Side-chain replacements in a nanobody designed against a jacalin-type lectin domain

The target is a jacalin-type lectin domain-containing protein from the fungus Sistotremastrum.

Target sequence: MSELSGIFEYQPLPPNHSIYARFNIGSLSFEYTGSISSHSGNNIPLSSQYATVYFNNFGELIGQSTFQGTIGTIDRLTVEIKLSSGVLIRALLSSTYFPAAEIGGVGSWRLIQSSGTSIHSQAPED

Starting nanobody (VHH) sequence: QVQLQESGGGLVQPGGSLRLSCAASGTTYVPLGMGWYRQAPGKERELVASILKNGTTNYAESVEGRFTISRDNVKNTLYLQMNSLKPEDTAMYYCRDLIRGSWGQGTQVTVSS

Modelled complex:
Amino acid sequence: MSELSGIFEYQPLPPNHSIYARFNIGSLSFEYTGSISSHSGNNIPLSSQYATVYFNNFGELIGQSTFQGTIGTIDRLTVEIKLSSGVLIRALLSSTYFPAAEIGGVGSWRLIQSSGTSIHSQAPED
Amino acid sequence: QVQLQESGGGLVQPGGSLRLSCAASGTTYVPLGMGWYRQAPGKERELVASILKNGTTNYAESVEGRFTISRDNVKNTLYLQMNSLKPEDTAMYYCRDLIRGSWGQGTQVTVSS
Repeated sequence: MSELSGIFEYQPLPPNHSIYARFNIGSLSFEYTGSISSHSGNNIPLSSQYATVYFNNFGELIGQSTFQGTIGTIDRLTVEIKLSSGVLIRALLSSTYFPAAEIGGVGSWRLIQSSGTSIHSQAPED
Repeated sequence: QVQLQESGGGLVQPGGSLRLSCAASGTTYVPLGMGWYRQAPGKERELVASILKNGTTNYAESVEGRFTISRDNVKNTLYLQMNSLKPEDTAMYYCRDLIRGSWGQGTQVTVSS
């Protein structure tokens, strides 16, 4: 299980209805942008500078995947987002978030080099 | 994996003070967020205080103003300064890495006359 550090944003209100996460390694960034299609609970937007993505190989950080998650889990201090690929995103909140939000939707990964060039390459495979 | 070891618990009279420590070993990783939890007999484990890597803190209402959470990122150690202790603070105290979910073994705090 590998991990990268990054940020997480939750923007449930119009016009966005989205989540966003970005994780960095060296000059590369892996961005996940998800459109929320199911939602219950809290709709107050938030952001976190302390997010981590857990994955087995970089091929999991490519393409589309569905997500399901909770904003305000684990003592109201965490975000947990599970992707259909098996990827897990967790983030820490600076204050308790209550009531929790339950969200789901579809999103996709984008690979970006620090120069701003979008890269559609795959992670190395064995 | 990271191992968490609490210390500093003990028996203290009401109004007294204790300082809990939690040392992280087995890694040079600095946790993104840490918390102190407590569990009294017959009760659910509850969050007491949390602190993020940048120093942002959060406290349970029952301890705000009396307890202070802090961390030393160089020593990779989490602290809880507990002042004005009350019998209601009697519990097993645990530290936790909030993002990874790992727990320490716990240290007992008993506030009794």

The site spans strands and adjoining loops, combining hydrophobic side chains (target Y50, L77 and L92) with charged ones (target E3, D75 and R90). Target residues are labelled as such, and all others belong to the nanobody. Numbering is sequential along each chain and follows no antibody scheme. All structures and binding outcomes are predictions from modelled interfaces, not measurements. Each round is built on and compared with the template, the best design so far.

1. G33V with I99M is predicted to impair binding severely. In the template, G33 in CDR1 just grazes target L92, while I99 in CDR3 lies against target R90, A91 and L92 and makes a backbone hydrogen bond to target R90. The variant has no reliable pose. Valine may crowd the interface, or flexible methionine may fit the strand less well than branched isoleucine.

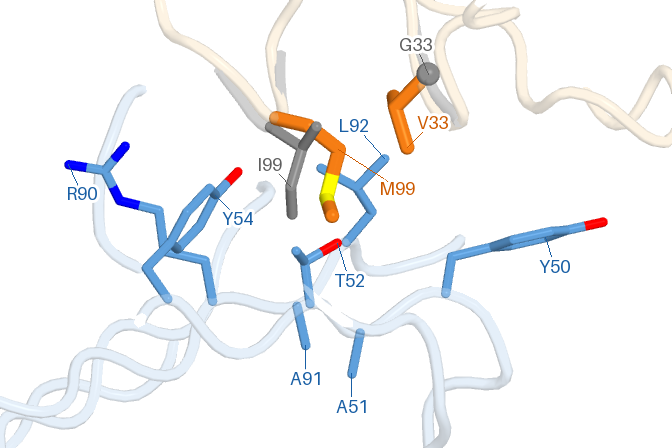
G33V and I99M are overlaid on the template pose, with old side chains gray, new ones orange and target residues, including R90, A91 and L92, blue. Each close-up shows one of several predicted models, with close polar atoms joined by dashes; the text counts only contacts that most of the models share.

2. L52I with K53G scores far below the template. Both original CDR2 residues touch target Y50, and L52 also reaches target L92 and S94. The variant cannot be placed with confidence. Isoleucine branches nearer the backbone and glycine removes a side chain, so either could loosen the fit around the tyrosine.

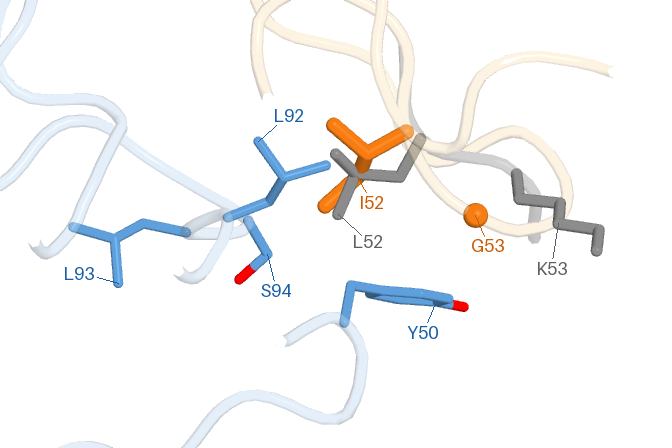
L52I and K53G are shown with target Y50, L92 and S94.

3. With P31L and K53S, predicted binding is much weaker. P31 has no persistent target contact, whereas K53 rests on target Y50. No dependable complex emerges. Serine lacks the methylene chain that lysine can lay against a ring, although the two effects are not separated here.

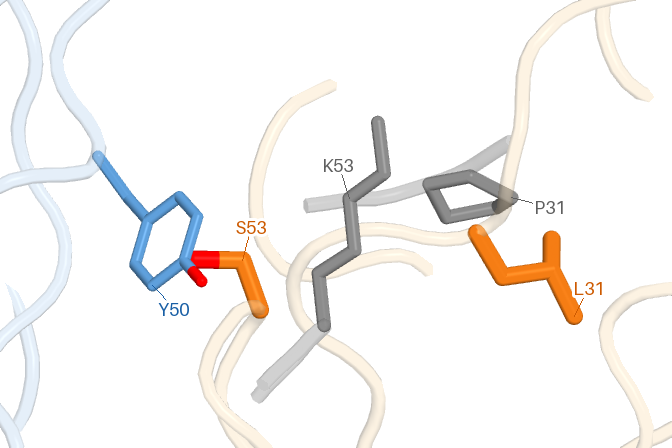
P31L and K53S are overlaid on the template pose with target Y50.

4. L32M with S50D ranks far lower. L32 contacts target Y50 in the template, and nanobody S50 lightly brushes target L77. The variant's pose is uncertain. A carboxylate beside a leucine could be costly to desolvate, and methionine may not reproduce the fit of L32.

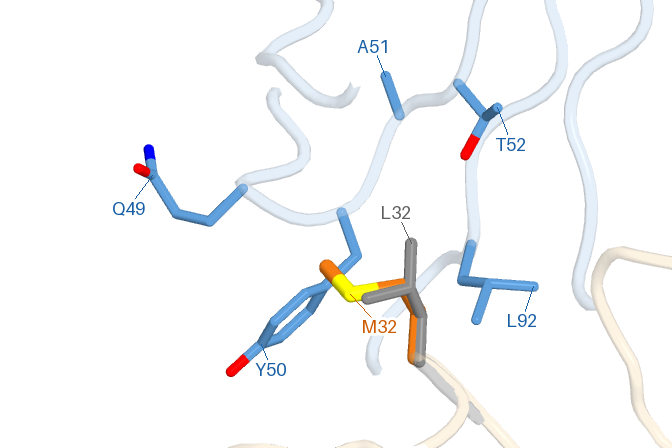
L32M is overlaid on the template pose with target Y50, T52 and L92.

5. L32M with N54W is predicted to be strongly deleterious. Both original residues lie against target Y50, to which N54 also makes a backbone hydrogen bond. No reliable pose remains. The large indole may not fit, although L32M, shared with round 4, is also suspect.

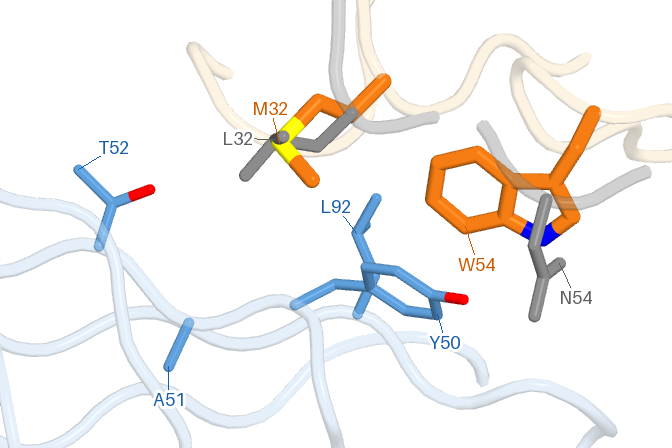
L32M and N54W are shown with target Y50, T52 and L92.

6. N54D with G101E scores below the template. D54 retains the packing and backbone hydrogen bond with target Y50 and adds a further hydrogen bond to it. Where G101 had no lasting contact, E101 touches target I74 and forms a salt bridge with target R90, but also approaches target E80. Repulsion between these acids may offset the new contacts.

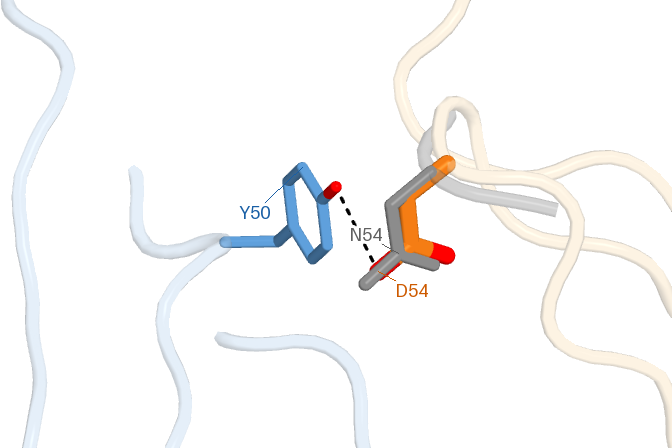
N54D is shown with target Y50.

7. Y29S with P31L is predicted to improve binding, and both enter the template. Neither CDR1 position holds a steady target contact before or after, so direct contacts do not explain the gain. Since P31L is tolerated here, K53S becomes the likelier cause of the loss in round 3.

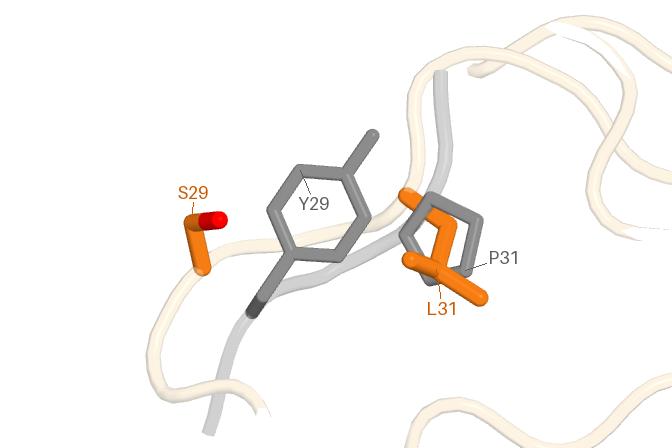
Y29S and P31L are shown, with no target residue near enough to draw.

8. M34L with K53L ranks far below the new template. Position 34 has no regular target contact in either design, and L53 rests on target Y50 as lysine did. Elsewhere, I99 loses the packing on target T52 and the backbone hydrogen bond to target Y54 that it has in this template. Position 34 usually faces the nanobody core, so M34L may shift the loops indirectly.

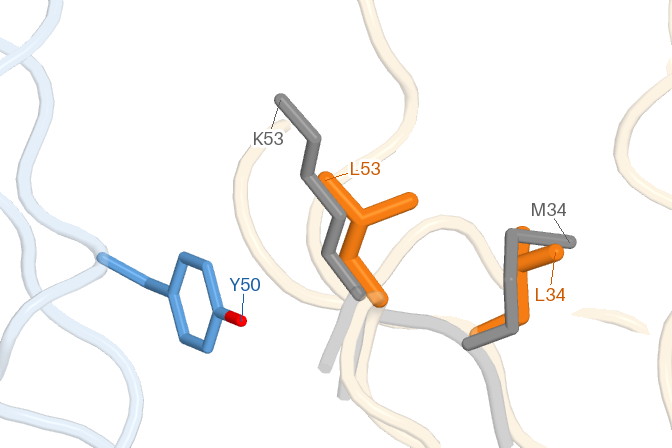
M34L and K53L are shown with target Y50.

9. With L98W and R100H, predicted binding is far weaker. In the template's CDR3, L98 meets target L92 and R100 forms a salt bridge with target E3. The variant lacks a trustworthy pose. Tryptophan may be too bulky, and histidine, shorter and mostly uncharged, is unlikely to preserve the ion pair.

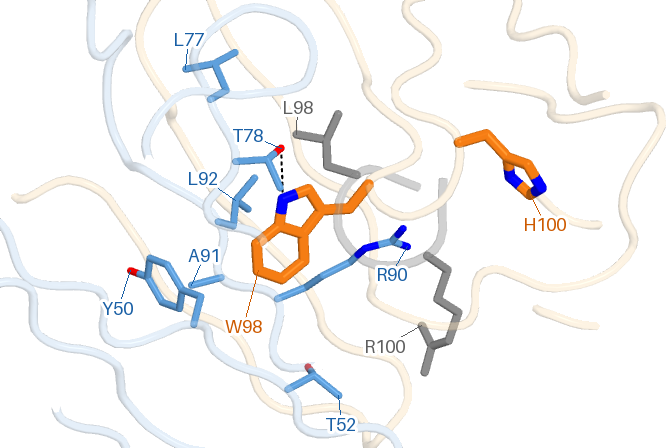
L98W and R100H are shown with target L77, R90 and L92.

10. K53L with N54D is predicted to impair binding greatly. Both original residues engage target Y50, and the new contacts cannot be assigned reliably. Each replacement kept that contact in an earlier, lower-ranking variant, so the cause is unclear. Losing a positive charge beside a new negative one may unsettle CDR2.

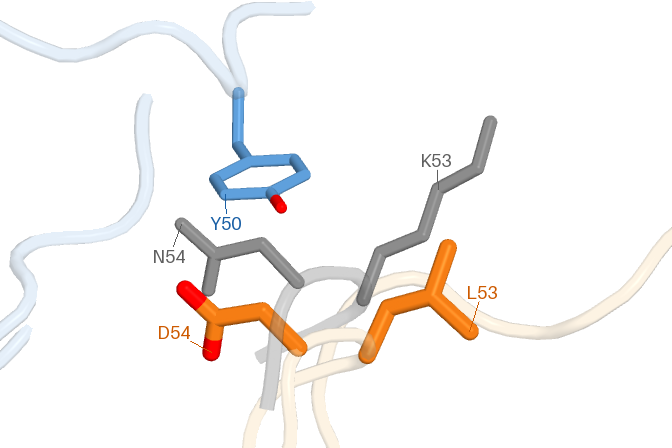
K53L and N54D are shown with target Y50.

11. L32G with L52Y scores far lower. Both leucines contact target Y50, with L52 extending to target L92 and S94. No convincing pose is found. Glycine removes nonpolar surface, while tyrosine may overfill the space that L52 occupies.

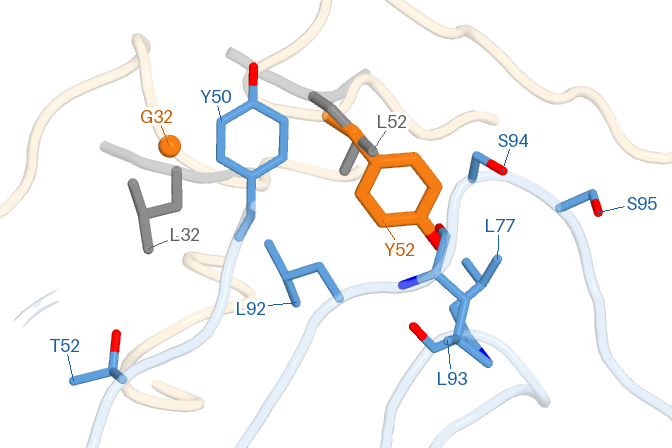
L32G and L52Y are overlaid on the template pose with target Y50, L92 and S94.

12. K53L with G101L ranks higher, and both are carried forward. L53 maintains the contact with target Y50. L101 settles against target I74 and R90, which glycine left unengaged, and N58 gains contact with target L77. Leucine plausibly covers the isoleucine and the arginine's aliphatic stem without a charge conflict. K53L appeared in the losses of rounds 8 and 10, which points toward G101L, but neither replacement is tested alone.

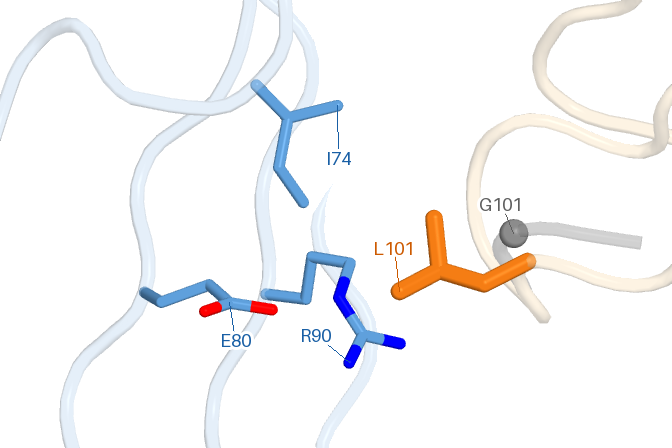
G101L is shown with target I74, E80 and R90.

13. S50D with I99F is predicted to be highly deleterious. S50 skims target L77, while I99 fits among target T52, R90, A91 and L92, with backbone hydrogen bonds to target Y54 and R90. The variant has no settled pose. A rigid ring could displace that backbone, and aspartate may be unwelcome, as suspected in round 4.

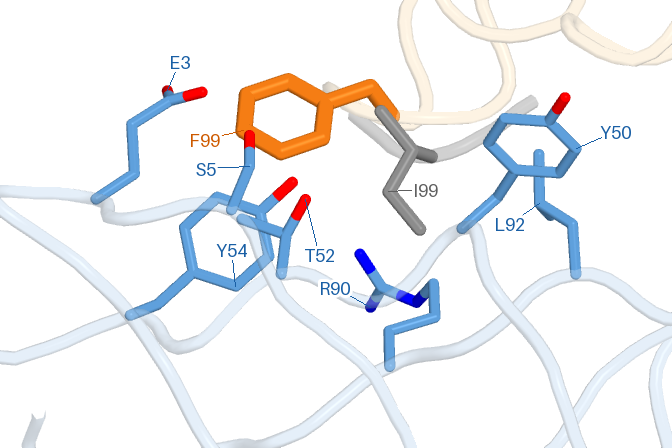
I99F is overlaid on the template pose with target T52, Y54, R90 and L92.

14. With M34L and L101R, predicted binding is weaker. Position 34 again makes no steady contact. R101 keeps the packing on target I74 and R90 and adds a hydrogen bond to target T78 and a salt bridge with target E80, but its charge lies near target R90. L47 gains contact with target L77, while L98 loses target L92 and I99 loses its hydrogen bond to target Y54. That bond also vanished with M34L in round 8, so an indirect shift, charge repulsion or both may be responsible.

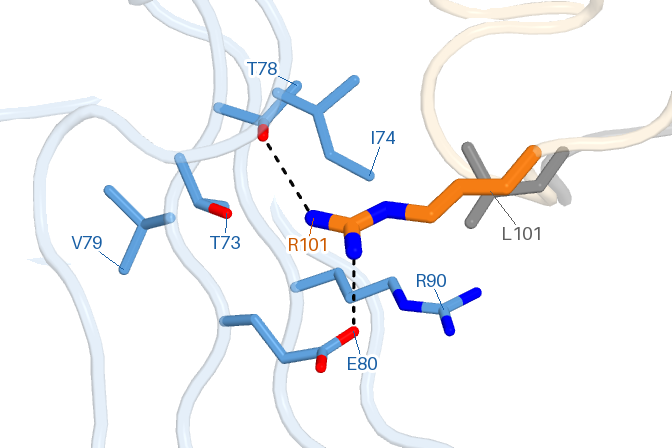
L101R is shown with target I74, T78, E80 and R90.

15. N54R with R100K ranks much lower. N54 packs and hydrogen-bonds with target Y50, and R100 pairs with target E3. The variant cannot be positioned reliably. Arginine may be too large at 54, and lysine, though still positive, lacks the reach and forked hydrogen-bonding group of R100.

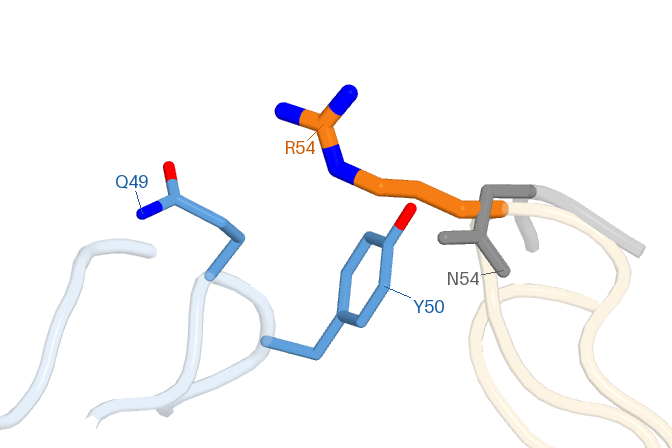
N54R is overlaid on the template pose with target Q49 and Y50.

16. R96E with I99L scores far below the template. R96, salt-bridged to target D75 in the starting design, now only grazes target I74, while I99 remains against target R90, A91 and L92. The new pose is unresolved. Glutamate may be repelled by target D75, or the site of I99 may distinguish even between isomeric side chains.

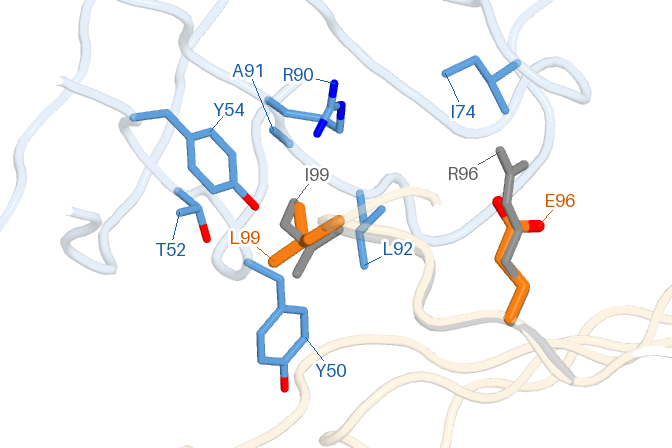
R96E and I99L are overlaid on the template pose with target I74, R90 and L92.

17. N54A with N58Y is predicted to impair binding sharply. N54 engages target Y50, and N58 touches target L77 and hydrogen-bonds to the backbone of target S94. No dependable pose results. Alanine offers the ring less surface, and tyrosine is probably too long to keep the hydrogen bond of N58.

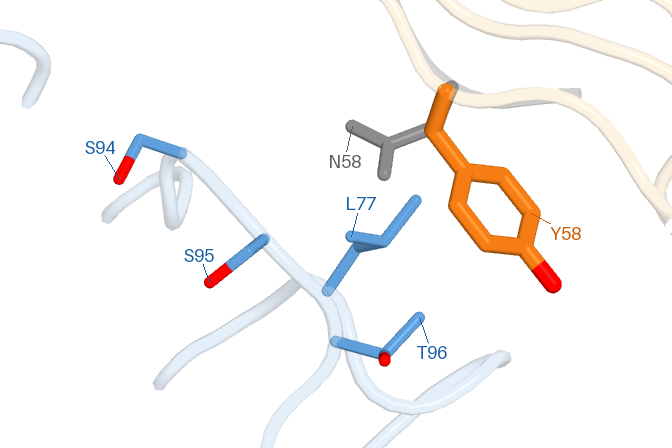
N58Y is shown with target L77, S94, S95 and T96.

18. With L32M and I99Y, predicted binding is much weaker. The template has L32 on target Y50 and I99 against target T52 and the strand bearing target R90, but the variant's placement is uncertain. An aromatic ring may be too large at 99, as in round 13, although L32M has also accompanied earlier losses.

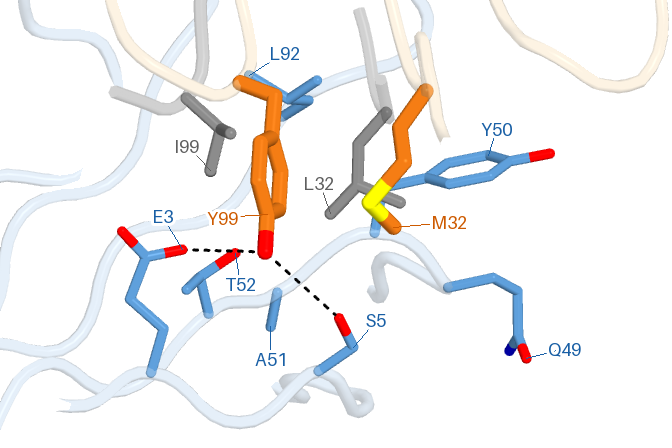
L32M and I99Y are shown with target E3, Y50, T52 and L92.

19. V30S with T57A is predicted to be beneficial, and both are retained. Position 30 in CDR1 and position 57 in CDR2 have no sustained target contact in either design. The contacts offer no explanation, though an effect on loop conformation is possible.

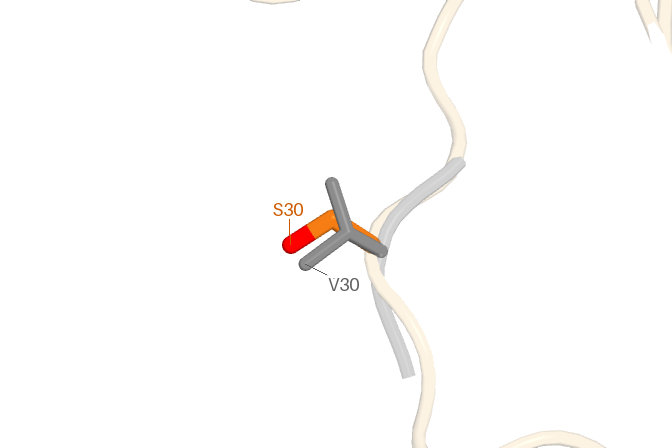
V30S is shown, with no target residue near enough to draw.

The best design is the product of round 19. It carries Y29S, V30S, P31L, K53L, T57A and G101L, ranks far above the starting design and has a confidently predicted interface.

Final sequence: QVQLQESGGGLVQPGGSLRLSCAASGTTSSLLGMGWYRQAPGKERELVASILLNGTANYAESVEGRFTISRDNVKNTLYLQMNSLKPEDTAMYYCRDLIRLSWGQGTQVTVSS

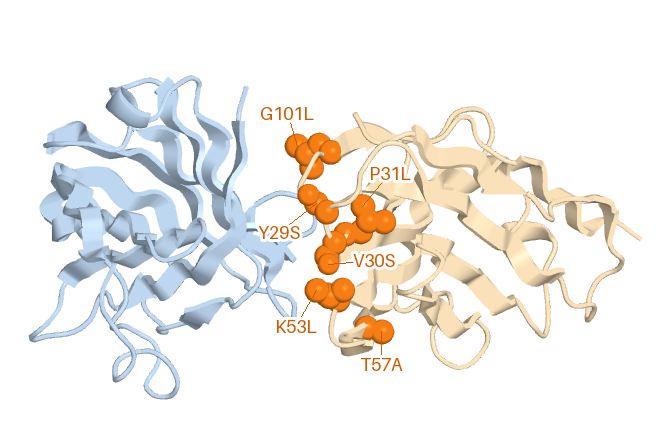
The final complex is shown with the target pale blue, the nanobody pale orange and side chains that differ from the start as orange spheres.

The predictions favor a binder that meets this site with medium-sized aliphatic side chains and a few well-placed polar ones. L32, L52, L53 and N54 gather around target Y50, and L52, L98 and I99 cover target L92. I99 also makes backbone hydrogen bonds to target Y54 and R90, and every variant replacing it ranks far lower. At 101, uncharged leucine on target I74 and R90 is favored over either charge, perhaps because target E80 and R90 present a like charge to both. Polar contacts come from R100 with target E3, framework Y37 with target D75, and N58 with the backbone of target S94.

The predictions disfavor aromatic bulk at 52, 54, 58, 98 and 99, acids at 50 and 96, very small residues at 53, and the tested replacements of L32, M34, N54 and R100. Gains can also arise at loop positions that make no steady target contact. Because every round pairs two replacements, these preferences for individual positions remain inferences.